The surface covered by this nanobody lay mostly on the helices of an Immunity protein 30 domain-containing protein from the Terrabacteria group. It combined exposed leucines and aromatic rings with acidic side chains and short loops. All structures and binding effects described here came from computation, not measurement.

Target sequence: MSLLIEAMSKMLRIEDEGQRTEAEHYFIEILTFSTFDEIVAMLDKGLTEDWLGLPVWARNQAFRLACLLAPKNSQIRRRAAADLRCFGPDWDGEVQRLEEEAQELEKINQSQSLYQVR

Starting nanobody: QVKLEESGGGLVQAGGSLRLSCAASERLSGPYIMAWFRQAPGAEREFVAVIDYSGYFIYYADSVKGRFTISRDNAKVTVYLQMNNLKREDTAVYFCAVRELSEDSYYRRETAYWGQGTQVTVSS

The two are predicted to dock like this:
Amino acid sequence: MSLLIEAMSKMLRIEDEGQRTEAEHYFIEILTFSTFDEIVAMLDKGLTEDWLGLPVWARNQAFRLACLLAPKNSQIRRRAAADLRCFGPDWDGEVQRLEEEAQELEKINQSQSLYQVR
Amino acid sequence: QVKLEESGGGLVQAGGSLRLSCAASERLSGPYIMAWFRQAPGAEREFVAVIDYSGYFIYYADSVKGRFTISRDNAKVTVYLQMNNLKREDTAVYFCAVRELSEDSYYRRETAYWGQGTQVTVSS
């Protein structure tokens, strides 16, 4: 189990507000230095286990870093957009930006794939 | 190898301001994330703030929100920490760290490059 998943689980279980704040800061520290694969694994575990559900701010930060780490990955951008869409219209601008980035990447990938096939 | 140089620390009265800088010794070849941490005597190092080269990934510790502002100058490969309304509790050695965002970041936790630290002392 990665340090990131452990940090997430600790943050979600602590009920004391002061201790939870410290755990949230630790989570951001670990997240900041995590790999793409570690972030995706954490997000997948949160979605699969639902009861551990990440708060919106944590999911947003994790997806932002994952997108930065994987600048050519259209799928992670579509995952981020889908996640944000669940949290209301205040996020619509970010959702649109992510979907446009994903679409542009997919056009590039399709062009390269067609060229290589030929 | 990237080397980081922190500056801007010093002695300041409570309520005052300081601006810390963290400059990379050479141009980074790609995108990066820079963060500030601090460590008071006898305490564990604690997170202060983080920003990436685009400003898209940004976060502040609750203890500094509204008082500290992180910013960057990509042309100089420099990150700043504007510290306003300083309190005695802000007394610490402040360190910057940088993480380059490269293809290796997909598979391995990269060791961040750390500066030597700059002392901030807030007097009453």

Residues are numbered sequentially along each chain, without an antibody numbering scheme. In the starting model, the binder's CDR2 lay against the target's Gln61, Arg64, Leu65 and Leu68, while CDR3 followed the stretch from Thr32 to Glu38. The framework also took part, with binder Arg45 forming a salt bridge to target Glu29.

The first candidate, Y107R, was predicted to weaken binding. Tyr107 in CDR3 had only grazed the target's Thr35 and Asp37. Arginine might seem a natural partner for that aspartate, but the variant could not be docked reliably, and the original light contacts did not explain the loss.

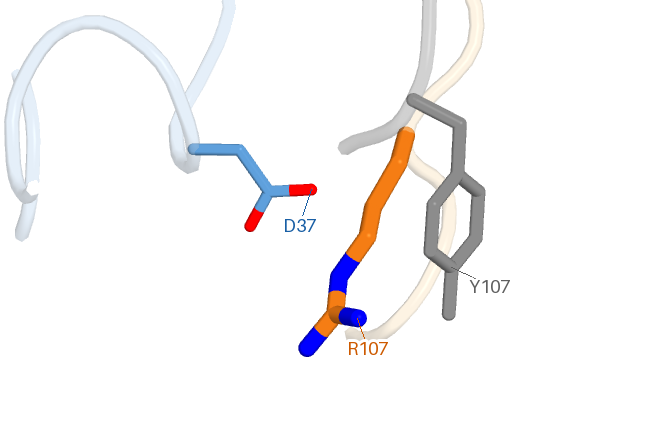
Y107R beside target Asp37, with the old side chain in gray, the new one in orange and the target in blue. These views use one predicted model apiece and draw its polar contacts as dashes; a bond that most other predictions lack is treated as absent in the text.

L101T, also in CDR3, scored far below the starting design. The binder's Leu101 had rested on target Leu68, and with threonine no dependable pose emerged. A shorter, more polar side chain probably covered this hydrophobic spot poorly.

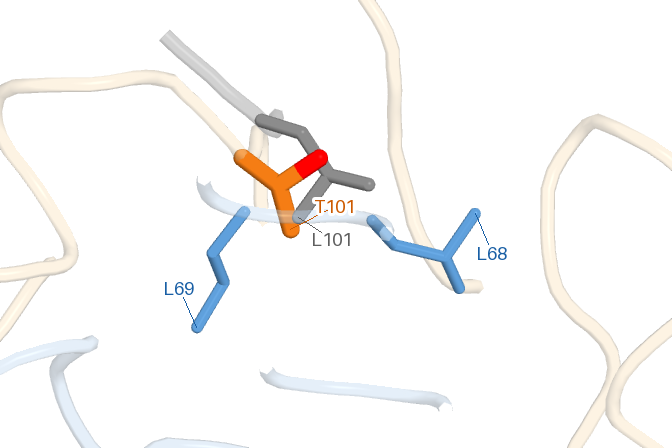
L101T laid onto the earlier pose, near target Leu68 and Leu69.

The pair D52E/Y107R was expected to reduce affinity sharply. Asp52 in CDR2 had packed against target Leu68, and the variant's placement was uncertain. Since Y107R alone had cost less, the longer glutamate probably added a penalty of its own.

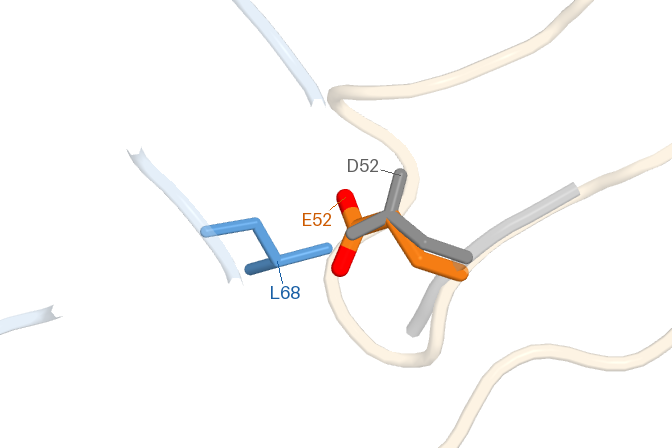
The D52E edit next to target Leu68.

On its own, D52S was predicted to weaken binding greatly. Serine removed the charge beside target Leu68, which might have seemed helpful, yet it yielded no trustworthy complex. With both a longer and a shorter replacement faring badly, aspartate may have offered a particular fit or helped to shape CDR2.

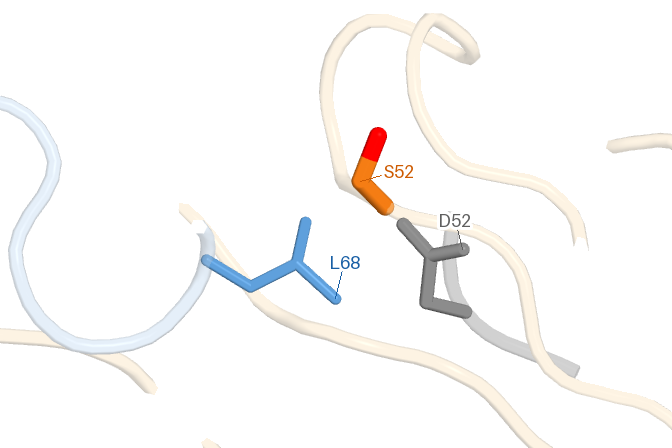
D52S and the neighboring target Leu68.

I33Y, in CDR1, fell far below the starting design. The binder's Ile33 had made only glancing contact with target Thr32 and Leu65. The tyrosine variant found no convincing orientation, perhaps because a large ring crowded the space between the binder's loops and the target.

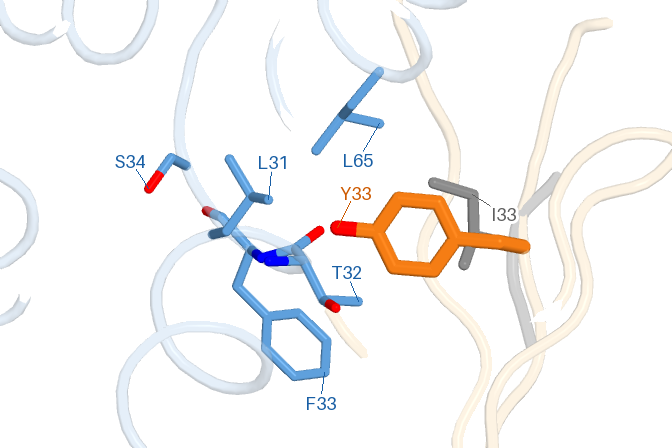
I33Y superimposed on the earlier pose, among target Leu31, Thr32, Phe33, Ser34 and Leu65.

A large drop in affinity was expected for F57N/Y107F. Phe57 in CDR2 had lain across the target's Thr32, Gln61 and Leu65, whereas Tyr107 had hardly engaged. Losing that broad ring to a small amide was a plausible cause, although the unresolved pose and the paired edits prevented a firm assignment.

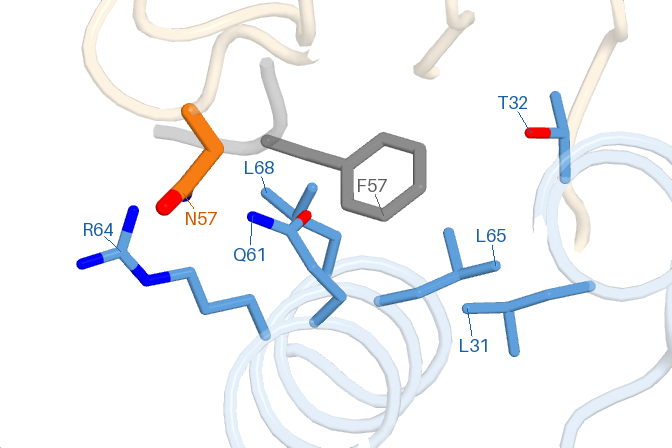
F57N placed on the earlier pose, facing target Leu31, Thr32, Gln61, Arg64, Leu65 and Leu68.

The candidate Y59V/S105Y scored well below the starting design. Tyr59 in CDR2 had packed on target Ile28, Trp57 and Gln61, and Ser105 in CDR3 had brushed Thr35, Phe36 and Leu69. No reliable arrangement was found. Valine may have left a gap, or the new tyrosine may have been too bulky for its site.

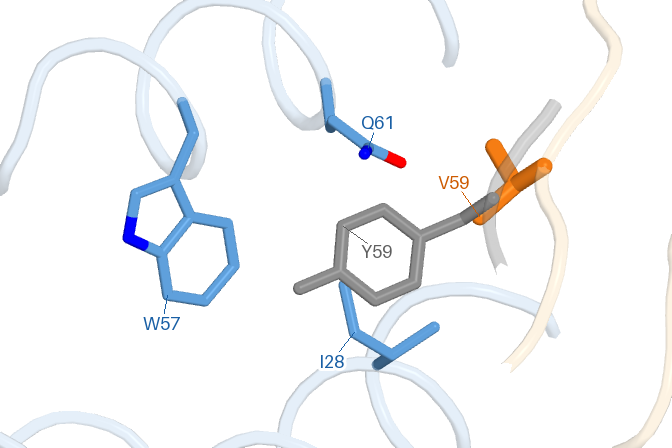
Y59V opposite target Ile28, Trp57 and Gln61.

I58T was predicted to weaken binding severely. Ile58 in CDR2 had formed a backbone hydrogen bond to target Gln61, which threonine could in principle have kept, yet the variant had no well-defined pose. The contacts left this unexplained, though the isoleucine may have supported the binder's own structure.

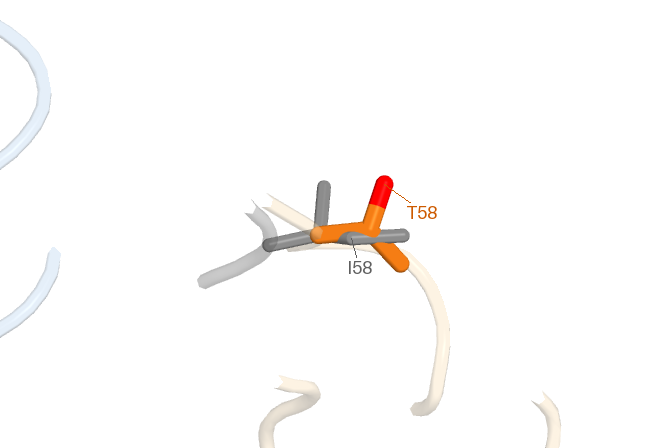
I58T laid onto the earlier pose, with no target residue close enough to be drawn.

V50T was also expected to reduce affinity substantially. Val50 in CDR2 had only skimmed target Thr32, and the variant could not be placed with confidence. Threonine has nearly the shape of valine, so the cost may have come from putting a hydroxyl in a sheltered, nonpolar position.

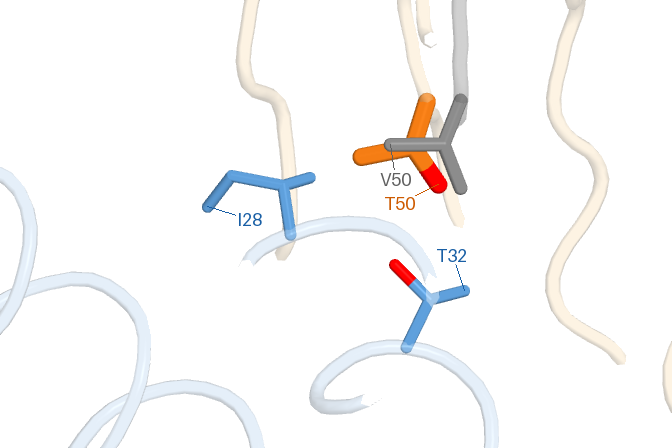
V50T near target Ile28 and Thr32.

Y107H/A112V, both in CDR3, was predicted to strengthen binding greatly and became the best design so far. His107 formed a hydrogen bond with target Asp37, which tyrosine had scarcely touched, and Val112 packed on target Phe33 as alanine had, with a larger nonpolar side chain. Elsewhere, binder Leu101 gained contact with target Leu69, and binder Tyr106 made a backbone-to-backbone hydrogen bond with Asp37. The loop appeared to sit more snugly, but neither edit could be credited alone. Both were carried forward.

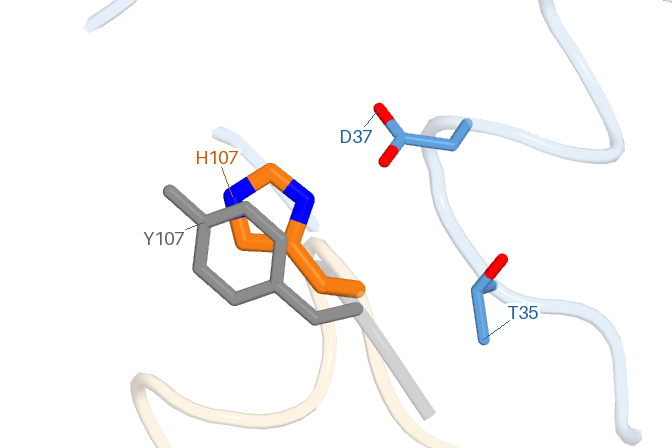
The Y107H edit beside target Thr35 and Asp37.

R99N/S105E scored far below this new design. In CDR3, Arg99 had hydrogen-bonded to the backbone of target Thr32 and Ser34 while packing on Phe33, and Ser105 had paired its backbone with that of target Phe36. The variant gave no credible pose. Asparagine probably lacked arginine's reach, and glutamate may have been unwelcome near the target's acidic Asp37 and Glu38.

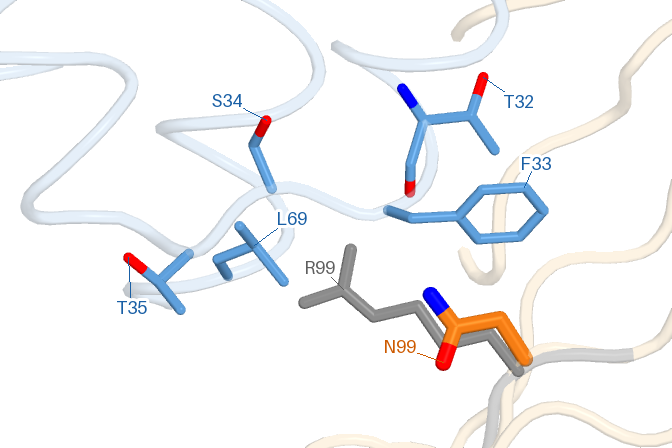
R99N overlaid on the earlier pose, near target Thr32, Phe33, Ser34, Thr35 and Leu69.

For Y56F/Y106K, the prediction was much weaker binding. Phe56 in CDR2 retained the backbone hydrogen bond to target Arg64 and the packing on Arg64 and Arg97, but without a hydroxyl it lost the hydrogen bonds to Glu94 and Arg97. Lys106 in CDR3 kept its contact with target Phe36 and its backbone bond to Asp37, but no longer touched Ala70. The backbone bond between binder Ser105 and target Phe36 also disappeared. Either edit could have accounted for the decline.

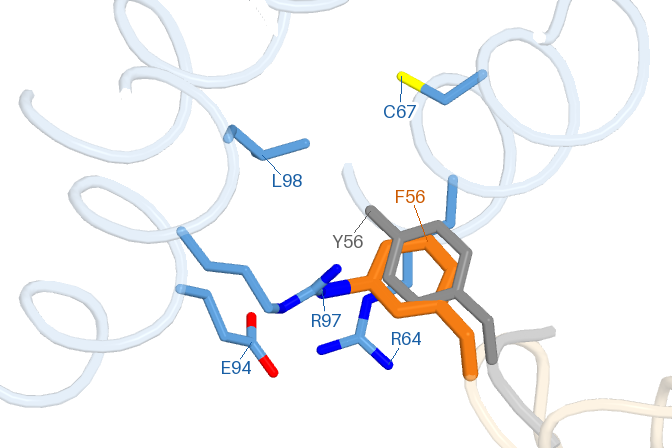
Y56F among target Arg64, Cys67, Glu94, Arg97 and Leu98.

Y56N/R99A was expected to reduce affinity markedly, and the complex could not be modelled with any assurance. Asparagine lacked the ring that had packed on target Arg64 and Arg97, while alanine could not reach the backbone of target Thr32 and Ser34. Two well-connected side chains had gone together, so their shares of the loss remained unknown.

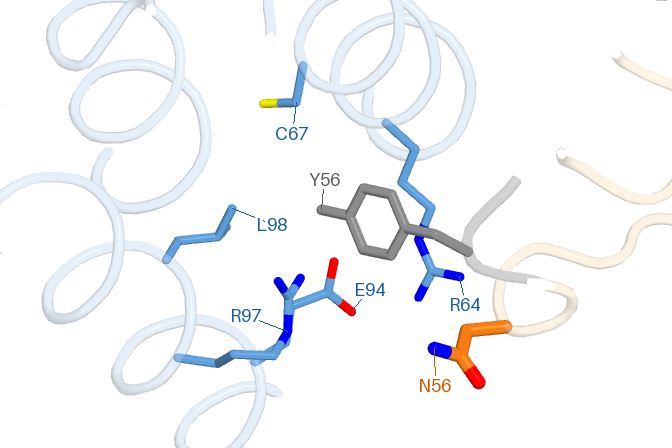
Y56N set on the earlier pose, with target Arg64, Cys67, Glu94, Arg97 and Leu98.

The single CDR3 edit E110P was predicted to strengthen binding and was kept in the best design so far. Glu110 had made no lasting contact with the target, whereas proline packed on target Phe33. Proline rings sit well against aromatic faces, and this one may also have stiffened the loop while removing a negative charge near an acidic surface. The packing on target Leu68 shifted too, as binder Tyr56 and Phe57 gained contact with it and Ile33 and Leu101 lost theirs.

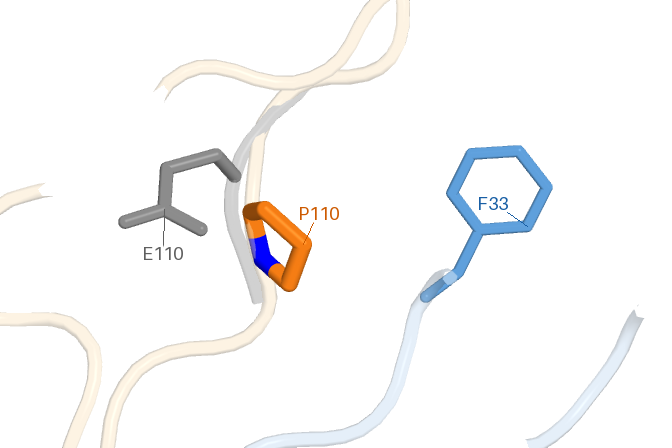
E110P next to target Phe33.

D52Y/I58T scored far below the proline-containing design. Without a settled pose, neither the contact of binder position 52 with target Leu68 nor the backbone bond from position 58 to target Gln61 could be confirmed. I58T had already been very costly alone in the starting design, so little could be concluded about the tyrosine.

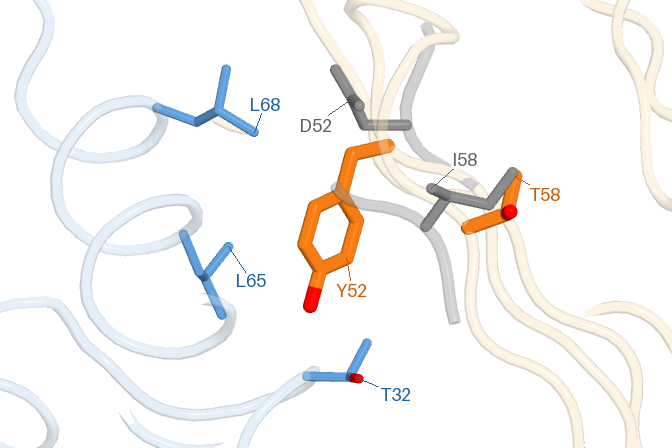
D52Y/I58T, with target Thr32, Leu65 and Leu68.

R109F, in CDR3, was expected to reduce affinity. Arg109 had formed a salt bridge with target Glu38 and a hydrogen bond to the backbone of Phe33. Phenylalanine could make neither and merely grazed target Thr35, suggesting that this site called for a long, positively charged hydrogen-bond donor.

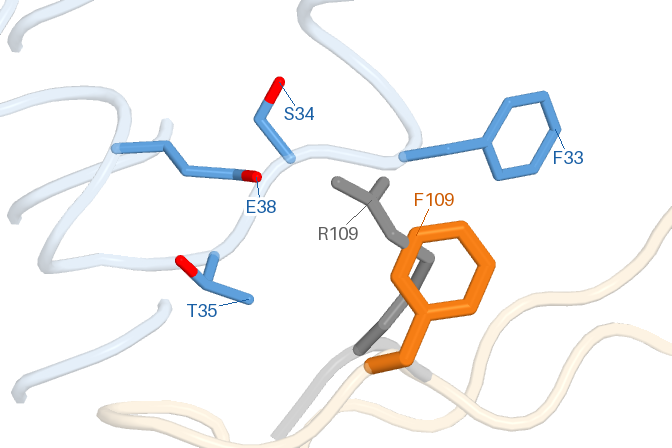
R109F near target Phe33, Ser34, Thr35 and Glu38.

The best design overall carried Y107H/E110P/A112V and scored far above the start, with moderate confidence in its predicted interface.

Final nanobody: QVKLEESGGGLVQAGGSLRLSCAASERLSGPYIMAWFRQAPGAEREFVAVIDYSGYFIYYADSVKGRFTISRDNAKVTVYLQMNNLKREDTAVYFCAVRELSEDSYHRRPTVYWGQGTQVTVSS

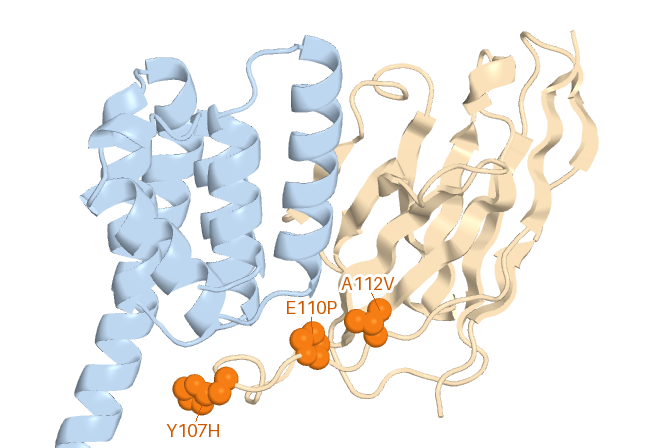
The final complex, with the target in pale blue, the binder in pale orange and the changed side chains as orange spheres.

Taken together, the predictions favored a CDR3 that gathered around target Phe33 and followed the neighboring backbone. That meant compact nonpolar side chains at binder positions 110 and 112, arginine at 99 for the backbone of target Thr32 and Ser34, and arginine at 109 for Glu38. Binder Leu101 covered target Leu69, while Ser105 and Tyr106 paired with the backbone of Phe36 and Asp37. Histidine at 107 was favored only in combination with Val112, and its bond to target Asp37 was not evident in the final model.

In CDR2, the predictions favored keeping the aromatic residues: Tyr56 against target Arg64 with a hydrogen bond to Glu94, Phe57 over Leu31, Leu65 and Leu68, and Tyr59 against Ile28 and Trp57. Support for each came from contacts and paired edits. The framework's Phe37, Arg45 and Phe47 contacted the target helix bearing Ile28 and Glu29, but were never varied.

The clearest changes to avoid, each unfavorable alone in the predictions, were threonine at binder positions 50, 58 or 101, serine at 52, tyrosine at 33, arginine at 107 and phenylalanine at 109. Several of these replaced side chains that had made little contact, so a light touch on the target did not mean that a position was free to change.